The target is a carrier domain-containing protein from Streptomyces.

Target sequence: MNETEAAIRSIVVNDLFCEIPESEIGVDDGLRDVLALDSLGFLELRVACEQKFGVEISEADFTPEHFASIRSVAELIHRLRRSRLETA

Starting nanobody, numbered sequentially rather than by an antibody scheme: DVQLVESGGGLVQPGGSLRLSCAASGFTLSDYINSWFRQAPGKEREFIGAISWRRDRSYYAVSEKGRFTISRDNSKNTLYLQMNSLRPEDTAVYYCAAMGLSPDDDNPFGYKYWGQGTLVTVSS

Computed backbone of the complex, before any changes:
Amino acid sequence: MNETEAAIRSIVVNDLFCEIPESEIGVDDGLRDVLALDSLGFLELRVACEQKFGVEISEADFTPEHFASIRSVAELIHRLRRSRLETA
Amino acid sequence: DVQLVESGGGLVQPGGSLRLSCAASGFTLSDYINSWFRQAPGKEREFIGAISWRRDRSYYAVSEKGRFTISRDNSKNTLYLQMNSLRPEDTAVYYCAAMGLSPDDDNPFGYKYWGQGTLVTVSS
């Protein structure tokens, strides 16, 4: 588990009130199907991730595929940061 | 008839303020997530922020640097966007939208209702 994934897990537990103990949450667990996020939960996660990681998550980025799991959100964040560096 | 109608757009000088309204009919705003978006010519639609039914909490895109405030008046079934310290780059068509939370909704990322938009021009 990398630092980005750990931070996202912390957001899910502490800021979004996920009832599953933090140590039992796998980075590949489905955010919708296993962690039970609804539309409001996904909105809250989007906003929290923007604030925590200093990235802008566009409407094109805000998709079920990118927000499928903690790992997929972490991958999105890394791509957003890497893309900005490569275009500089 | 289900309808969202934005109003309050217009021409404003840089540094000015403007309050947009979004009146809903045919459904109750507080049963949905209510969001503001904007779209400048030639650009992708941009999320500004949202307000939810849960304790009327407001959420803002990180690109929004504290200049905008979302509120809702449930007695008037109307959503508001207060915009302060306006800049030329805020020029866009502003849209309100409502995201359904029906148990049958298979897309928790989709908006069910959209307004037609109101134009805000920030120019000297």

All structures and outcomes described here are computed predictions, and none has been measured in an experiment.

## Design 1: R54A

The substitution R54A, in CDR2, gives a poorer predicted binder than the starting nanobody. Arg54 rests against the target's Leu40, and alanine is probably too short to do the same. The variant cannot be placed reliably on the target, so this explanation is tentative. The starting design remains the running best.

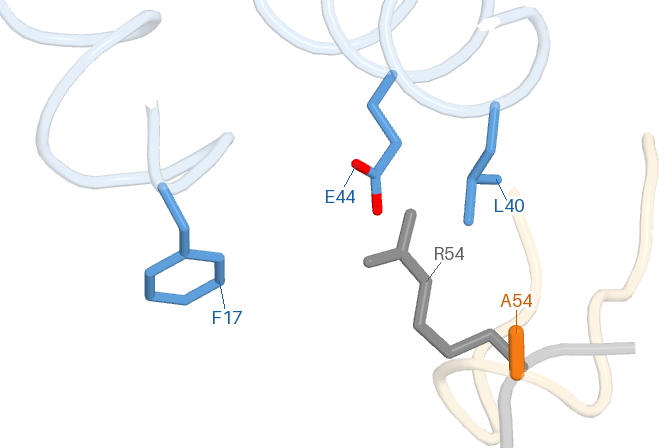
R54A beside target Phe17, Leu40 and Glu44, with the old side chain in gray, the new one in orange and the target's residues in blue. Each close-up shows one of several predicted models, with close polar atoms joined by dashes; the description keeps to bonds found in a majority of the models.

## Design 2: R57K, P108L and Y111W

Combining R57K in CDR2 with P108L and Y111W in CDR3 is predicted to be deleterious. Arg57 forms a salt bridge with target Glu44 that lysine, despite its like charge, does not maintain. Leu108 keeps proline's contact with target Arg32 and its backbone hydrogen bond to Ser39, but no longer packs against Ser39 or Phe42. Neither aromatic residue at position 111 engages the target consistently, and the binder's Tyr59 loses touch with target Leu43. The cost cannot be assigned to any one substitution, and the set is discarded.

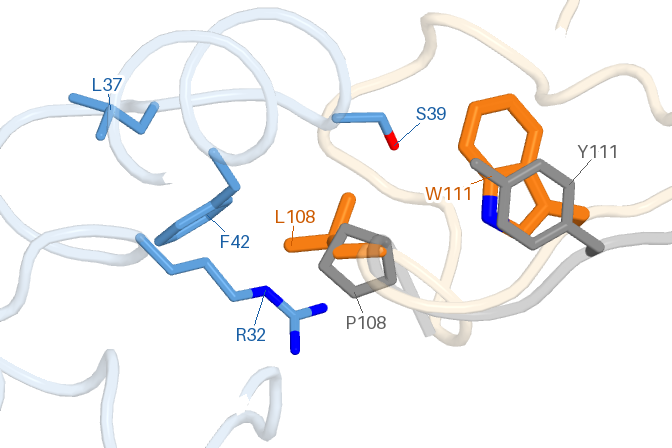
P108L and Y111W, shown with target Arg32, Leu37, Ser39 and Phe42.

## Design 3: G100P, P103R and P108L

With G100P, P103R and P108L, all in CDR3, the nanobody is expected to be a stronger binder. Gly100 only grazes target Ser39, whereas Pro100 makes a backbone hydrogen bond to it. Pro103 has no lasting contact, but Arg103 forms backbone-mediated hydrogen bonds with target Arg32 and Ala36 and lies against Ala36 and Asp38. Leu108 exchanges proline's interactions with target Ser39 for packing against Asp38, while retaining Arg32 and Phe42.

Elsewhere in the binder, Arg54 and Arg55 gain salt bridges to target Asp38 and Glu44, respectively, and Leu101 reaches target Leu40. In return, Trp53 leaves target Leu40, Tyr59 leaves Leu43, and Arg57 loses its bridge to Glu44. Relocating the prolines may reshape CDR3 to suit the target's loop, although no single substitution can be credited. This design becomes the running best.

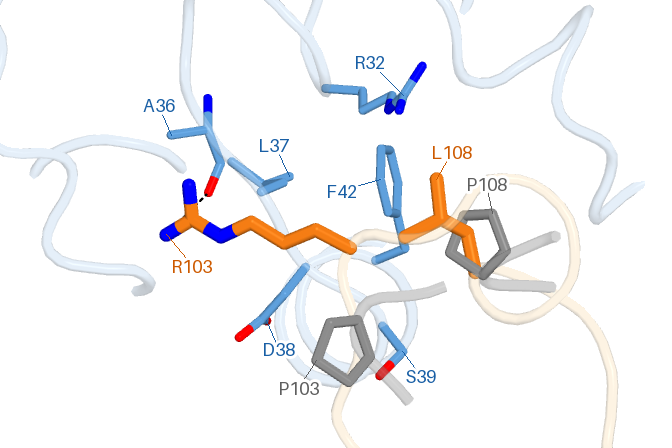
P108L and P103R among target residues including Arg32, Ala36, Asp38 and Phe42.

## Design 4: M99K

Adding M99K in CDR3 is predicted to be beneficial. Methionine and lysine both lie against target Ser39, so the local contact does not explain the gain. The binder's Ala50 and Tyr59 now meet target Leu43, and its Leu101 meets Asp38, which suggests a subtle change in how the nanobody sits. Lys99 is carried forward.

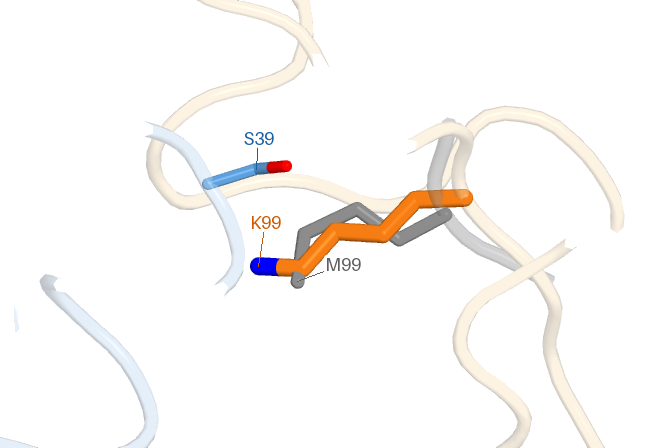
M99K next to target Ser39.

## Design 5: R54I, R103P and L108P

A design carrying R54I, R103P and L108P is predicted to bind far more weakly than the running best. Ile54 keeps neither arginine's salt bridge to target Asp38 nor its packing with Leu40. Pro103 gives up the hydrogen bonds to target Arg32 and the contact with Asp38. Pro108 loses target Asp38 and Phe42, though it gains a backbone hydrogen bond to Ser39.

Nearby, the binder's Leu101 parts from target Asp38 and Leu40, and Ser102 loses its main-chain pairing with Ser39. New contacts from binder Arg55 and Asp105 do not compensate. Proline restricts the backbone and lacks an amide hydrogen, so a distorted CDR3 is plausible, but its effect cannot be separated from that of R54I.

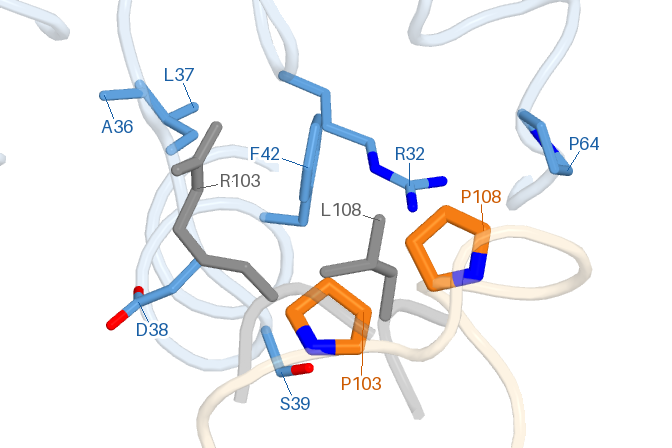
L108P and R103P, with target residues including Arg32, Asp38, Ser39 and Phe42.

## Design 6: I33Y

I33Y, in CDR1, yields a much poorer predicted binder. Ile33 fits against target Ser39 and Leu40, at the start of a helix. The tyrosine variant has no dependable modelled complex, but a reasonable inference is that its large, rigid ring overfills a space suited to a compact aliphatic group.

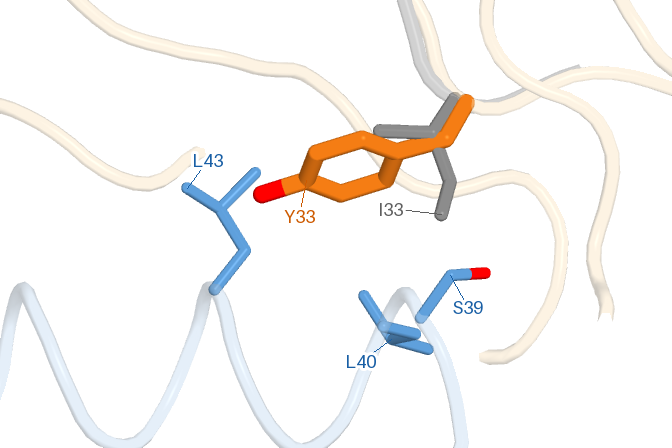
I33Y near target Ser39, Leu40 and Leu43.

## Design 7: S35G, R103S and L108I

Together, S35G, R103S and L108I are expected to make a weaker binder. Gly35, in CDR1, loses serine's marginal contact with target Leu43. Ser103 retains a backbone hydrogen bond to target Arg32, but lacks arginine's bond to that residue's main chain and its packing with Asp38. Ile108 still meets target Arg32 and Phe42 but also misses Asp38, and binder Ser52 separates from target Leu40. Thinner coverage of Asp38 may contribute, though the individual effects are unresolved. Design 4 remains the running best.

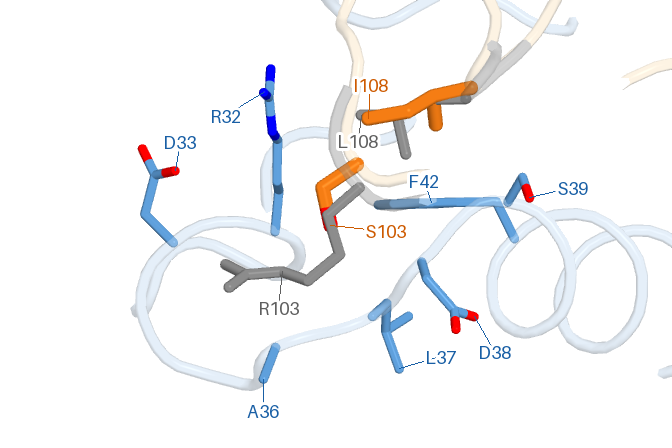
L108I and R103S, drawn with target residues including Arg32, Asp38 and Phe42.

## Design 8: R54L

R54L is predicted to be neutral. Leucine preserves the packing against target Leu40 but cannot form the salt bridge to Asp38. Read alongside R54A, which was made in the starting design, this suggests that nonpolar reach toward Leu40 matters more here than charge. An exposed salt bridge often adds little, because both partners are already well solvated. Arg54 is retained.

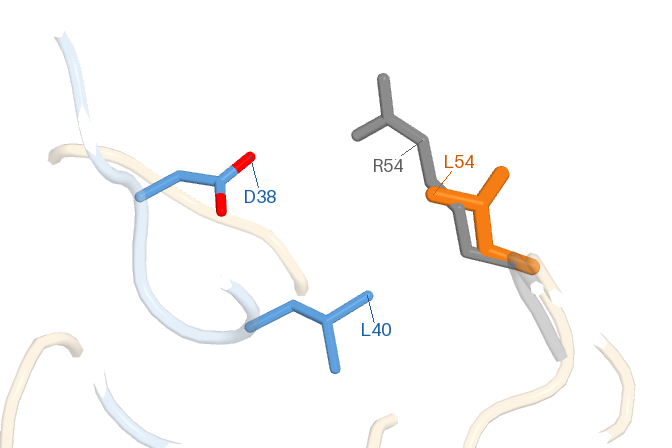
R54L beside target Asp38 and Leu40.

## Design 9: L101N

With L101N in CDR3, predicted binding is about the same as for the running best. Leu101 packs against target Asp38 and Leu40. Asparagine stays against Asp38 and hydrogen bonds to it and to the backbone of Ser39 and Leu40. These polar interactions may simply balance the lost hydrophobic contact and the cost of stripping water from an amide. The substitution is not carried forward.

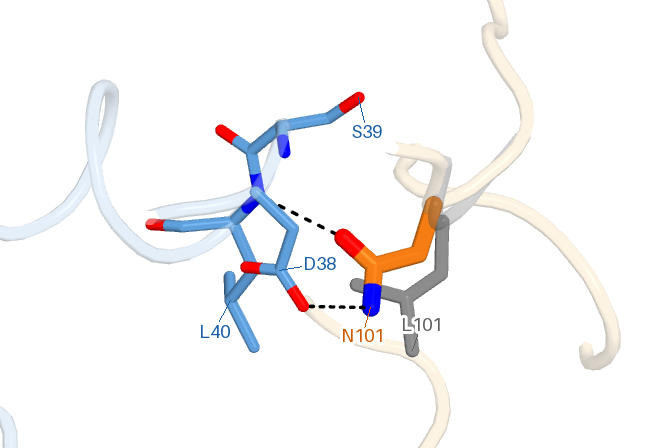
L101N with target Asp38, Ser39 and Leu40.

## Design 10: F109M

The CDR3 substitution F109M gives a comparable predicted binder. Both side chains occupy the largely hydrophobic patch formed by target Phe42, Phe62, Thr63, Pro64 and Phe67. Flexible, nonpolar methionine appears to fill it adequately, implying that an aromatic ring is not essential. The running best keeps Phe109.

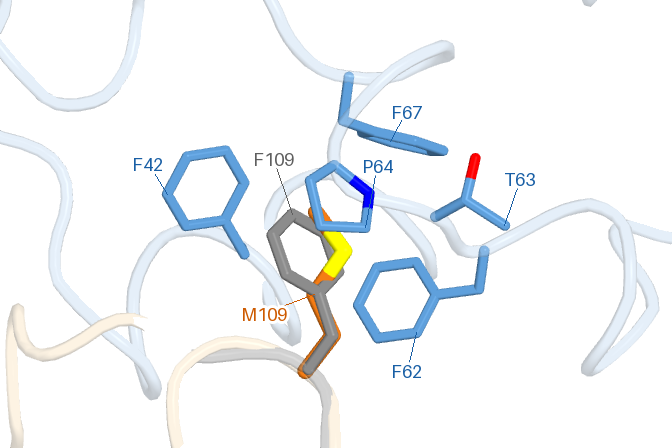
F109M amid target Phe42, Phe62, Thr63, Pro64 and Phe67.

## Design 11: I33W, S102R and D105T

Introducing I33W, S102R and D105T is predicted to be strongly deleterious. In the running best, Ile33 contacts target Ser39 and Leu40, Ser102 hydrogen bonds through its backbone to Ser39, and Asp105 forms a salt bridge with target Arg32. No trustworthy binding arrangement emerges for the variant. Crowding by tryptophan would agree with I33Y, but the bulk of Arg102 or the missing charge at position 105 could also be responsible.

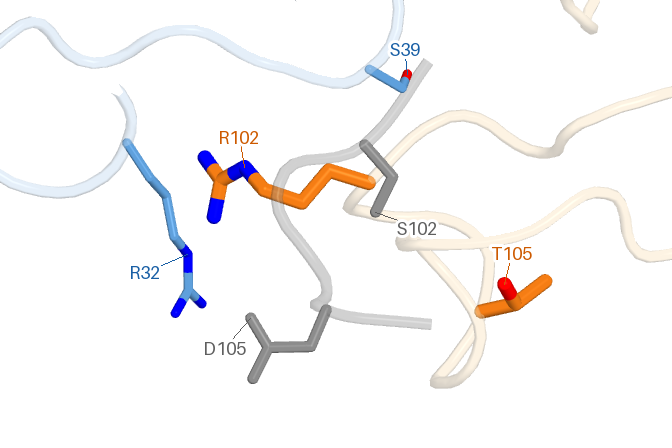
S102R and D105T near target Arg32 and Ser39, with the variant superimposed on the earlier design's pose.

## Design 12: R57W

The R57W variant is expected to be a much weaker binder. Arg57 only brushes target Glu44 in the running best, whereas tryptophan packs against Leu40 and Glu44 and hydrogen bonds to the latter. However, binder Tyr59 loses target Leu43, and framework Val62 loses both its backbone hydrogen bond to target Glu50 and its packing with Glu56. The bulky indole may win its local contacts by displacing the neighboring stretch of the nanobody, which illustrates why a substitution must be judged across the whole interface.

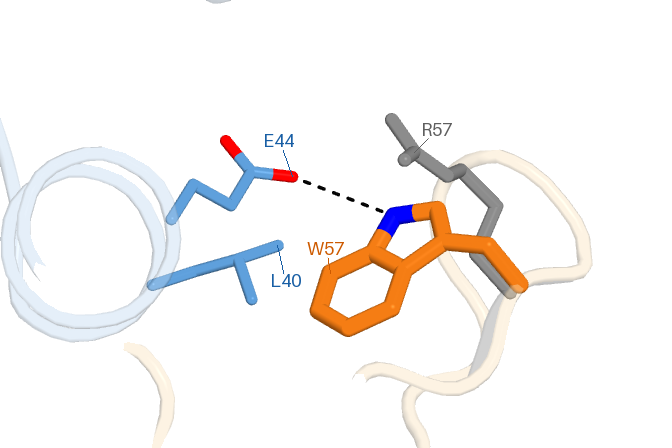
R57W alongside target Leu40 and Glu44.

## Design 13: L108P

On its own, L108P produces a poorer predicted binder. The restored proline still touches target Arg32 and Phe42 but contacts Ser39 in place of Asp38, and binder Asp105 loses its salt bridge to Arg32. This comparison isolates position 108 and favors leucine in the present loop, perhaps because it covers Asp38 while allowing a backbone shape that positions Asp105. Design 2 shows that Leu108 does not guarantee a predicted gain in every combination.

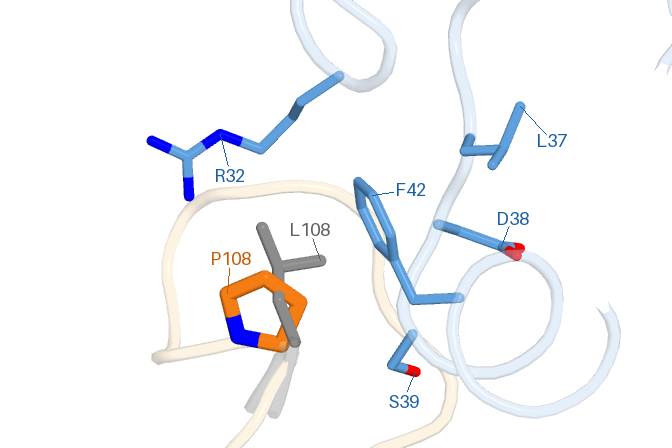
L108P with target Arg32, Leu37, Asp38, Ser39 and Phe42.

## Design 14: Y111R

With Y111R in CDR3, the nanobody is predicted to bind much more weakly. Tyr111 makes only glancing contact with target Leu43, and the variant's placement is uncertain, so the contacts do not account for a loss this large. The ring may instead support the conformation of CDR3.

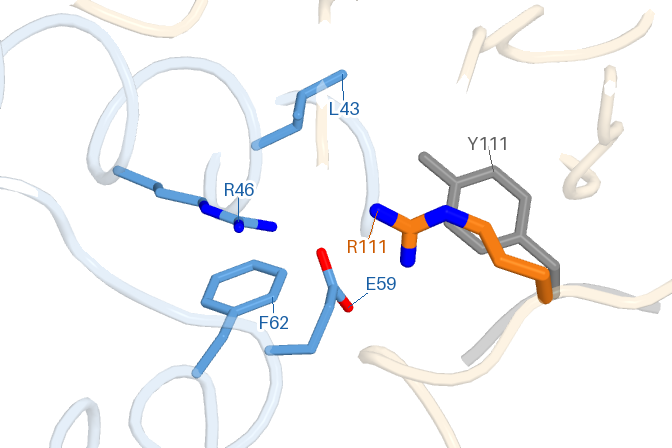
Y111R near target Leu43, Arg46, Glu59 and Phe62.

## Design 15: L101I

L101I gives a better predicted binder than the running best. Leucine touches target Asp38 and Leu40, whereas isoleucine packs only against Leu40, so the gain does not come from an added contact. The β-branched side chain may fit Leu40 more closely or steady the loop. Ile101 is carried into the new running best.

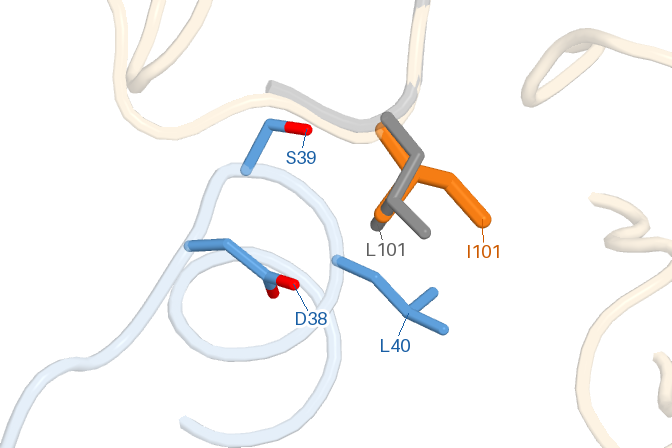
L101I beside target Asp38, Ser39 and Leu40.

## Design 16: N107D

N107D, in CDR3, leaves predicted binding essentially unchanged. Asparagine and aspartate are similar in size, and each merely skims target Ser39, so the new charge probably has little to act on. Asn107 stays.

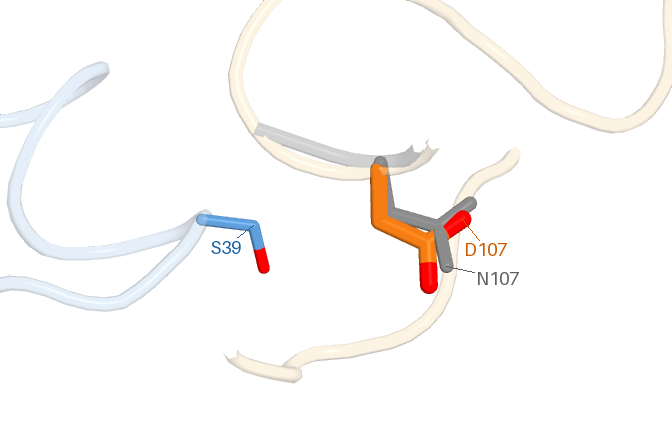
N107D near target Ser39.

## The final design

Design 15 is the best overall and is predicted to bind far more tightly than the starting nanobody. It carries M99K, G100P, L101I, P103R and P108L, all in CDR3.

Final sequence: DVQLVESGGGLVQPGGSLRLSCAASGFTLSDYINSWFRQAPGKEREFIGAISWRRDRSYYAVSEKGRFTISRDNSKNTLYLQMNSLRPEDTAVYYCAAKPISRDDDNLFGYKYWGQGTLVTVSS

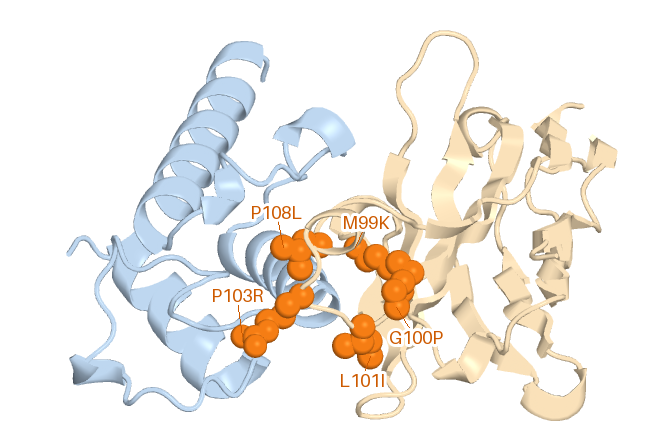
The final complex, with the target in pale blue, the binder in pale orange and side chains that differ from the start as orange spheres.

The predictions favor a binder that covers the target's exposed hydrophobic residues. Binder Ile33, Ser52, Arg54 and Ile101 surround target Leu40, while Phe47, Ala50 and Tyr59 cover target Leu43. Isoleucine suits positions 33 and 101, and position 54 accepts arginine or leucine, both of which reach Leu40. Position 109 fills the patch around target Phe42 and Phe62 with a sizable nonpolar side chain, either phenylalanine or methionine.

Polar contacts border this core. Binder Pro100 and Ser102 make backbone hydrogen bonds to target Ser39, Arg103 and Leu108 span target Arg32 and Asp38, and Asp105 and Arg55 pair with the opposite charges of target Arg32 and Glu44. Lysine is preferred to methionine at position 99.

The predictions argue against large aromatic residues at binder positions 33 and 57, alanine at 54, arginine at 111 and a return to proline at 108. They favor a CDR3 that fits closely around target Arg32, Asp38 and Ser39 while the rest of the nanobody stays seated along the adjoining helix.